# Minibinder substitutions against a Marinomonas DUF306 protein

Target, a DUF306 domain-containing protein from Marinomonas (possibly a single domain of it): MKTLLIFSCLVFSALAQAKEMPSTELIQARLDASGLTKVGQWNDSQDGISQRIDGGTIVITKDGFAAAMELVETSDSELELSFLKANNVCVSGALESIDMAQHTTLRQSMRKSFNSSLTAYENRATTSAWGYQFKTELAKHNGSTLAICGLR

Starting binder, 70 residues: KELSPEALEGHRKGVKFLMNSDLPYSMEDLALFIKAAEAAGEGNEEEVRRLVSKMSPKMQAAFKEFLESQ

Modelled complex:
Amino acid sequence: MKTLLIFSCLVFSALAQAKEMPSTELIQARLDASGLTKVGQWNDSQDGISQRIDGGTIVITKDGFAAAMELVETSDSELELSFLKANNVCVSGALESIDMAQHTTLRQSMRKSFNSSLTAYENRATTSAWGYQFKTELAKHNGSTLAICGLR
Amino acid sequence: KELSPEALEGHRKGVKFLMNSDLPYSMEDLALFIKAAEAAGEGNEEEVRRLVSKMSPKMQAAFKEFLESQ
């Protein structure tokens, strides 16, 4: 009896240090309920599921939530708006994936981290989000700039 | 897509306000907010009222806060 309880405590301690994202199905349901994505518009991909949205693509894999958002560089105002859209999708999508959409302090820190990618080394930023890592990067792909983000 | 200088200033102020907000907002509300901020910059009160009326109640309150902060 005591040996079983000690073994269970050790297993819980190890599992508490190795935090996994919710299932693909649960993340999908949360994103759909939030209005960031739409039921019936998901497509299979090699690494999970994806959906085209206004301004980019949301991807859910076994490793978690990701998005690739297009920055529109035709004018300063279009760039600013597309960056705001990218911030909103990335931060809100990550928070919805882990059911923390109403956590204001975490949202603020994640928004600041996303924004810091503009001036950060290699345009990359990372911050902790409820025991997960929220990562952002601005990168050129095929002549376009993408804001790439994920929570894992 | 060409904005007057006044509308452009309203746009920039609206973007900055939302970037610093902790409010969760839909993409539809985001678009309405920014268009309303552009109209407010131009003093187009009728267009502001029209756009704000389409926002969610929480976003309407946020837009009021935005105008009061300017």

The site discussed here lay on target helices between S77 and N115, a surface mixing hydrophobic, polar and charged residues. Every structure and binding outcome below came from computation, and none was measured. The starting binder could not be placed on the target with confidence, and it served as the first best design so far.

## Variant 1: L23W and L30Y

L23W and L30Y were evaluated together, and the predicted effect on binding was unfavorable. They replaced binder leucines with bulkier aromatics, in the loop between helices 1 and 2 and in helix 2 itself. Neither design had a reliable placement, so contacts could not explain the decline. The pair was dropped.

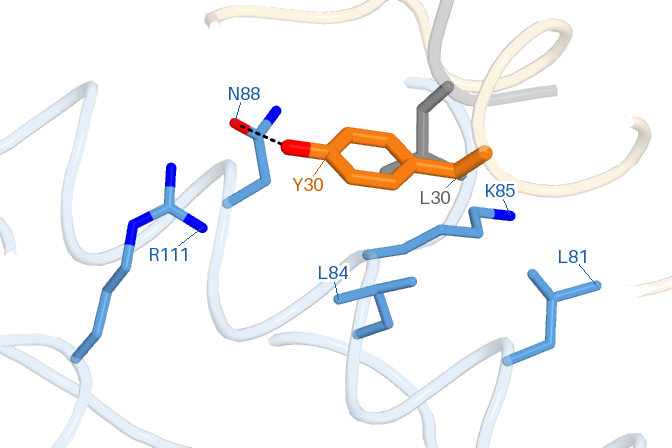
Binder L30Y with target L81, L84, K85, N88 and R111; close-ups show the old side chain in gray, the new one in orange and target residues in blue. Throughout, dashed lines are the polar contacts of just the one model drawn; the text follows the consensus of the predictions, so the two can differ.

## Variant 2: I34V

The I34V variant was scored, and the computed verdict was detrimental. Valine kept the branched, hydrophobic character of this binder helix 2 position but was one carbon shorter. The pose remained uncertain, leaving no contact to blame, and I34 stayed.

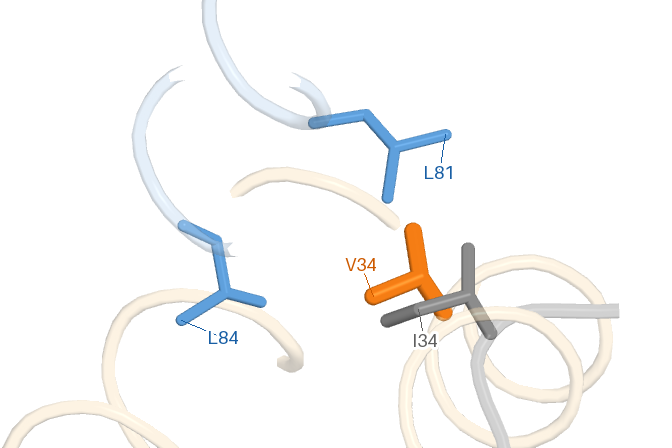
Binder I34V with target L81 and L84.

## Variant 3: L18D

Introducing L18D was predicted to weaken binding. It put a negative charge in place of a hydrophobic side chain in binder helix 1. Aspartate is costly to bury and a poor helix former, either of which may have mattered, but there was no dependable pose to check. L18 was kept.

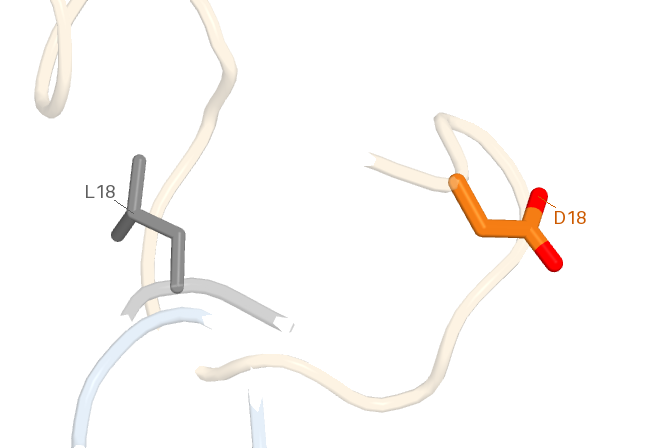
Binder L18D, with the old binder laid onto the new pose and no target residue close enough to draw.

## Variant 4: L3K

Modeling suggested that, with L3K, the binder's affinity stayed about the same. A hydrophobic residue in its N-terminal loop became a flexible, positive one, and the binder still had no settled position on the target. The substitution was not adopted.

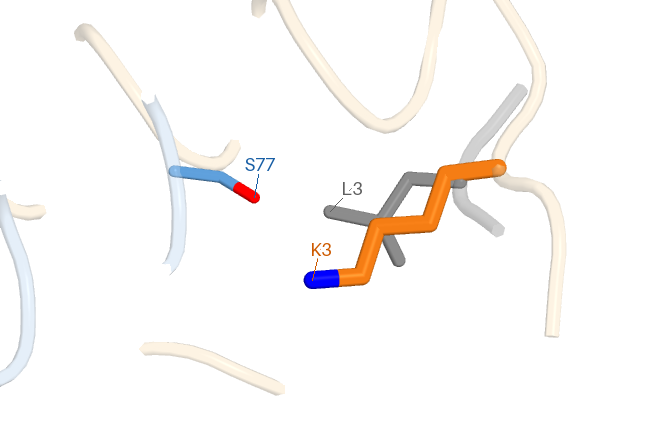
Binder L3K with target S77.

## Variant 5: L3M and Y25K

When the binder took on L3M and Y25K, its predicted engagement was impaired. Methionine was a conservative change near the N-terminus, whereas lysine removed an aromatic ring from the loop after helix 1. Without a trustworthy pose their effects could not be separated, and the starting binder remained the best design so far.

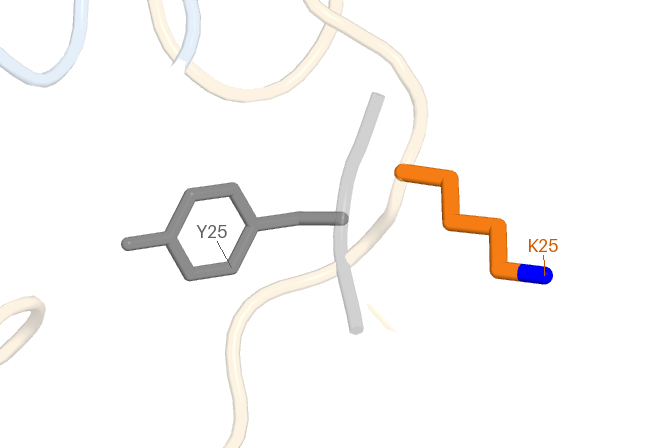
Binder Y25K, with the old binder laid onto the new pose and no target residue close enough to draw.

## Variant 6: S21T and P24A

S21T and P24A were assessed as a pair, and the computed call was favorable. The binder now adopted a definite pose, with both residues in the loop after helix 1. The backbone of binder T21 hydrogen-bonded to target R111, while binder A24 only grazed target S92, A101 and R107.

Threonine's added methyl and the loss of proline's ring could each have altered the loop's shape, and this variant could not distinguish them. Both were carried forward.

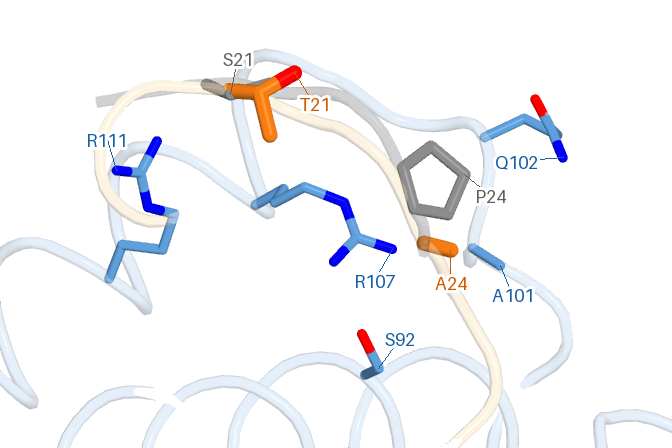
Binder P24A and S21T with target S92, A101, Q102, R107 and R111.

## Variant 7: A24P

Scoring the A24P reversion gave a beneficial prediction. Where alanine had made only glancing contact, binder P24 packed against target R107. Elsewhere, binder R12 gained a salt bridge with target E80, binder M19 settled against target N87, and the backbone of binder D22 hydrogen-bonded to target R107.

Proline restricts the backbone and offers a nonpolar ring to arginine's long side chain, so it plausibly both steadied the loop and filled the contact. This became the best design so far. It differed from the start only by S21T, which pointed to threonine as the source of the previous gain.

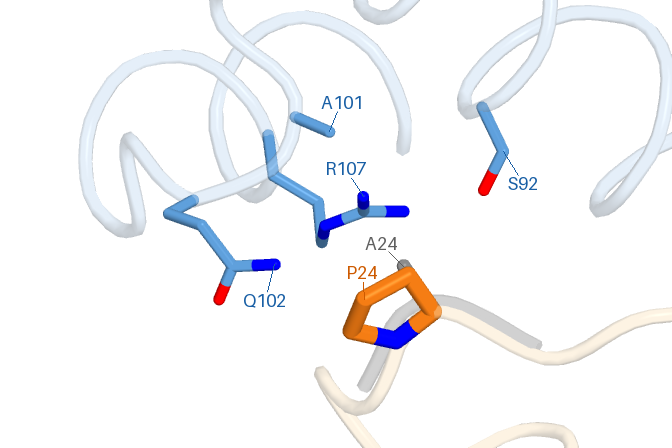
Binder A24P with target S92, A101, Q102 and R107.

## Variant 8: I34V

Introduced into this newer background, I34V was expected to weaken binding greatly. Binder I34 had rested against target L81, and with valine the model lost its confident placement. Shortening the side chain may have left too little hydrophobic contact along helix 2 in this design. I34 was retained.

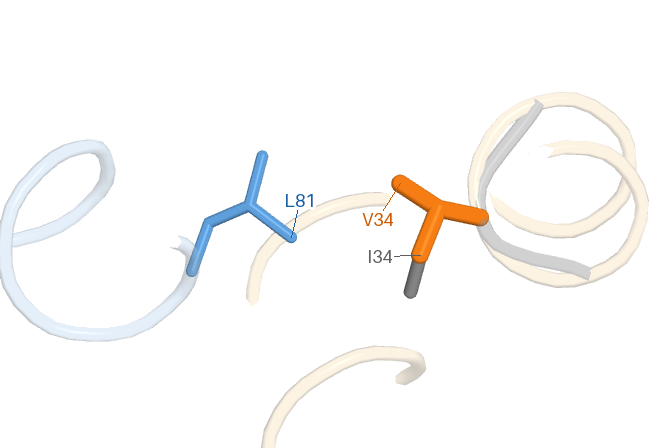
Binder I34V with target L81, the variant laid onto the earlier design's pose.

## Variant 9: S26V

The model indicated that, upon S26V, the binder lost much of its affinity. Binder S26, just before helix 2, had lain against target G35, and the variant had no reliable pose. A branched valine may have fitted poorly so near the target backbone. Serine also often caps the start of a helix, which valine cannot do. S26 stayed.

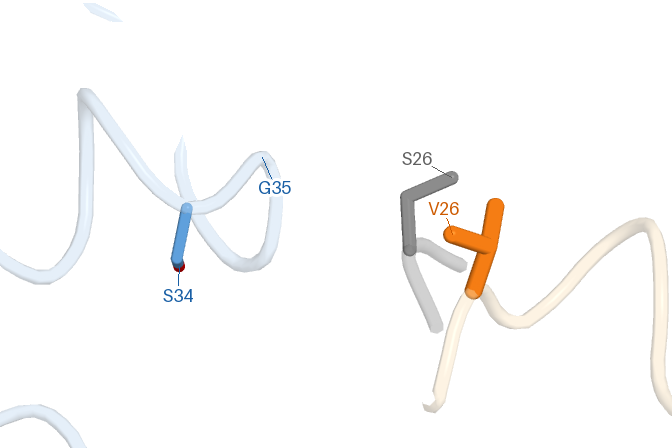
Binder S26V with target S34 and G35.

## Variant 10: D22G and P24Y

With D22G and P24Y, the binder's engagement was predicted to be severely impaired. Binder D22 had formed a salt bridge with target R111, packed against and hydrogen-bonded to target Q108, and bonded through its backbone to target R107. Glycine merely brushed these residues and target T104.

Binder Y24 kept the packing on target R107 and added S92, and the backbone of binder N20 gained a hydrogen bond to target Q108. However, binder S26 and M27 lost their contacts with target G35, and M27 also left target L36. Removing both a complementary charge and a rigid proline probably unsettled the loop. Neither substitution was kept.

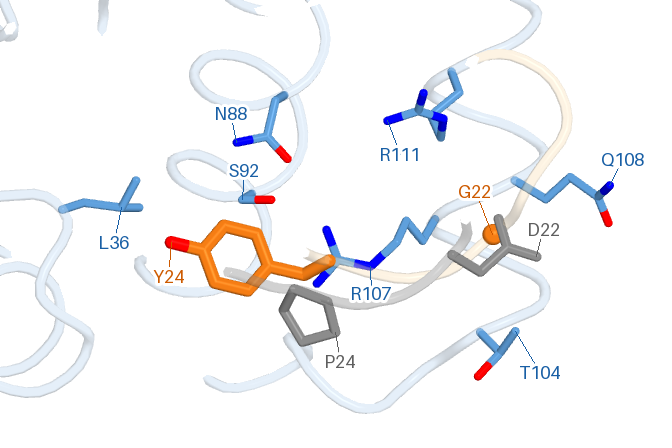
Binder P24Y and D22G with target L36, N88, S92, T104, R107, Q108 and R111.

## Variant 11: V15T and K58Q

V15T and K58Q were evaluated jointly, and the prediction was strongly unfavorable. Binder V15 in helix 1 had packed against target E80, L81 and L84, whereas binder K58 in helix 4 had scarcely reached target Q102. The variant could not be positioned confidently. A hydroxyl facing target leucines seemed the likelier problem, although V15T was not tested alone. The pair was discarded.

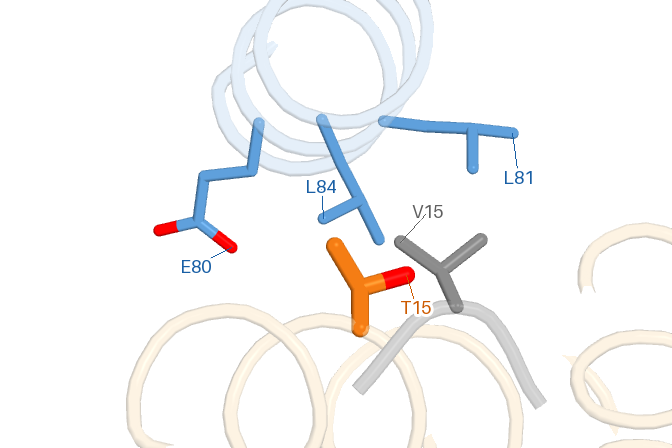
Binder V15T with target E80, L81 and L84.

## Variant 12: N20L, T21N and K58R

The variant combining N20L, T21N and K58R was scored, and the computed verdict was highly detrimental. Binder N20 and K58 had made only marginal contact, with target R111 and Q102 respectively, while the backbone of binder T21 had bonded to R111. No dependable pose survived. Changing adjacent residues at the exit of helix 1 may have reshaped the loop, but the cause was unresolved, and none was adopted.

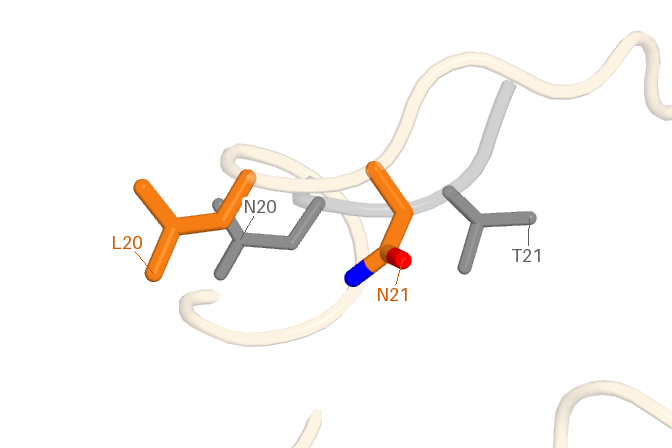
Binder T21N and N20L, with no target residue close enough to draw.

## Variant 13: Y25H and S26M

Adding Y25H and S26M was predicted to weaken binding sharply. Binder Y25 had packed against target N88 and hydrogen-bonded to it through the backbone, and binder S26 had sat against target G35. The variant's placement was uncertain. Histidine offered a smaller, more polar ring, and methionine, like valine earlier, was bulkier than serine and lacked its hydroxyl. Either could have contributed, and both were dropped.

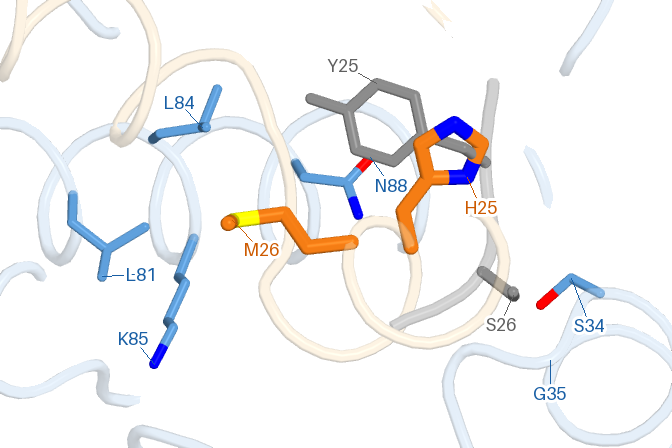
Binder S26M and Y25H with target S34, G35, L81, L84, K85 and N88, the variant laid onto the earlier design's pose.

## Variant 14: T21S, A31I and I34V

Modeling suggested that, upon T21S, A31I and I34V, the binder gained substantially in affinity. Binder A31 in helix 2 had made no consistent contact, but I31 packed against target K85, whose long hydrocarbon stem suits a nonpolar partner. Binder V34 maintained the contact with target L81, and binder S21 kept the backbone hydrogen bond to target R111.

The loop also gained backbone hydrogen bonds, from binder N20 to target Q108 and from binder L23 to target R111, and binder Y25 came to rest against R111. In exchange, binder H11 left target L81, binder V15 left target E80, and binder D22 lost its hydrogen bond to target Q108.

Because T21S restored the original serine, this design differed from variant 2 only by A31I. That comparison implicated I31, which may have supplied packing that the shorter V34 could not provide alone. It did not show that valine itself helped. All three substitutions were carried forward.

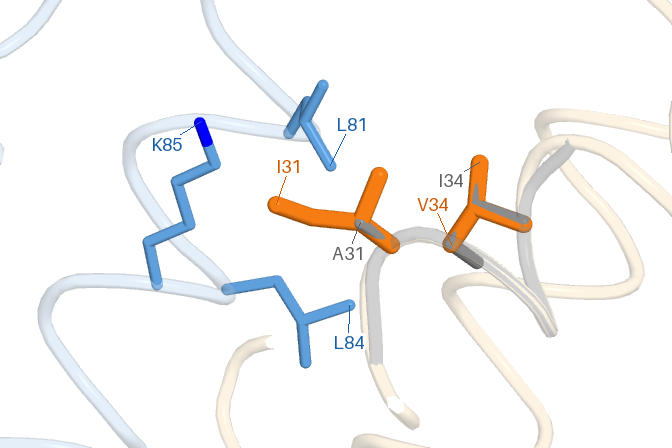
Binder I34V and A31I with target L81, L84 and K85, the old binder laid onto the new pose.

## Variant 15: N20Q and S21K

Once the binder took on N20Q and S21K, its modeled engagement was badly impaired. Binder Q20 only skimmed target Q108, losing the backbone hydrogen bond that N20 had made, although binder K21 still bonded through its backbone to target R111. Binder M19 lost its packing on target F83, as did binder I31 on target K85.

A positive lysine near target arginines may have shifted the binder, but the longer glutamine could also have been responsible. The best design so far was unchanged.

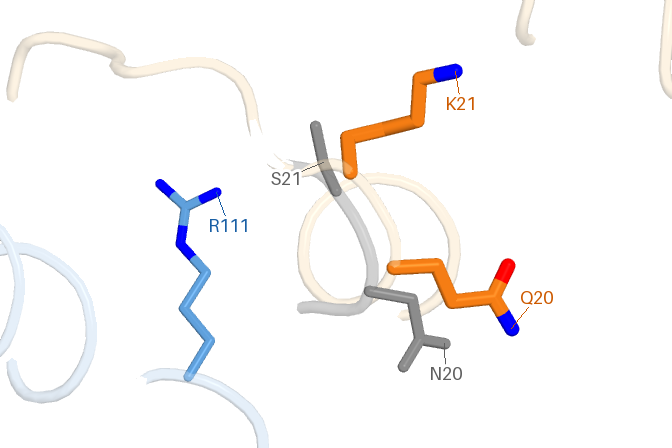
Binder S21K and N20Q with target R111.

## Variant 16: L3N, M27L and L30K

L3N, M27L and L30K were assessed together, and the computed call was markedly unfavorable. Binder L3 had been peripheral, just reaching target S77. In helix 2, binder M27 had packed against target K85, and binder L30 against target L84, K85 and N88. The variant lacked a credible pose. Placing lysine against a leucine and another lysine was the most plausible cause, though it was not isolated. All three were rejected.

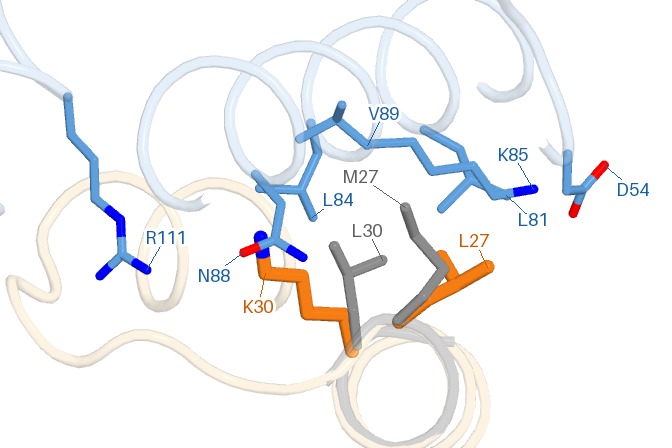
Binder L30K and M27L with target D54, L81, L84, K85, N88, V89 and R111, the variant laid onto the earlier design's pose.

## Variant 17: V15E

Scoring V15E gave a strongly detrimental prediction. Binder V15 had packed against target L84, and with glutamate the pose became unreliable. A carboxylate was probably ill suited to that hydrophobic surface and may also have been repelled by target E80. Together with the V15T variant, this suggested a need for a nonpolar side chain here. V15 was kept.

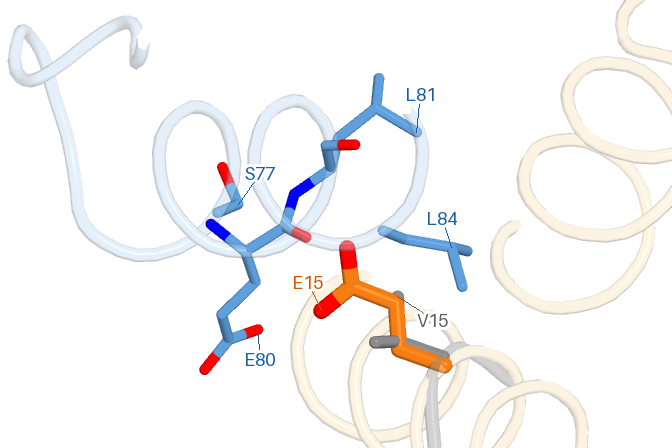
Binder V15E with target S77, E80, L81 and L84, the variant laid onto the earlier design's pose.

## The resulting design

Variant 14 was the best overall: KELSPEALEGHRKGVKFLMNSDLPYSMEDLILFVKAAEAAGEGNEEEVRRLVSKMSPKMQAAFKEFLESQ

It differed from the start only by A31I and I34V, yet it had a confident modeled interface and far better predicted binding.

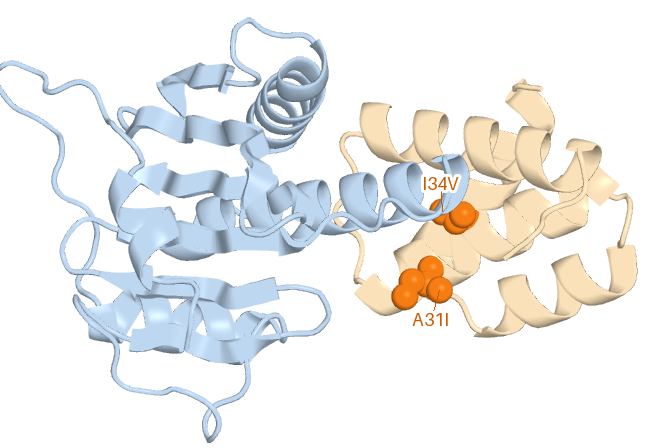
The whole final complex, with the target in pale blue, the binder in pale orange and side chains that differ from the start as orange spheres.

## What this target wants from a binder

The predictions favored nonpolar side chains over target L81, F83, L84 and the stem of K85. Binder V15, L18, M19 and L30 converged on L84, with M19 also reaching F83 and N115. Binder M27, L30 and I31 covered K85, and binder V34 met L81. Valine at position 34 fared well only alongside I31. At the edge, binder H11 hydrogen-bonded to the backbone of target S77, and the positive binder R12 paired with target E80.

The models also favored a loop that presented its backbone to polar target residues: binder N20 to Q108, S21 and L23 to R111, and Y25 to N88. The preferred side chains were a small serine or threonine at 21, aspartate at 22 against target T104 and Q108, proline at 24 against target R107, tyrosine at 25 and serine at 26.

The predictions argued against charge at binder positions 15 and 18, a bulkier hydrophobic residue at 26, and shortening I34 on its own. Variants with threonine at 15, glycine at 22, lysine at 21, 25 or 30, or large aromatics at 23, 24 or 30 also fared worse, but those warnings were less certain because each came with other substitutions.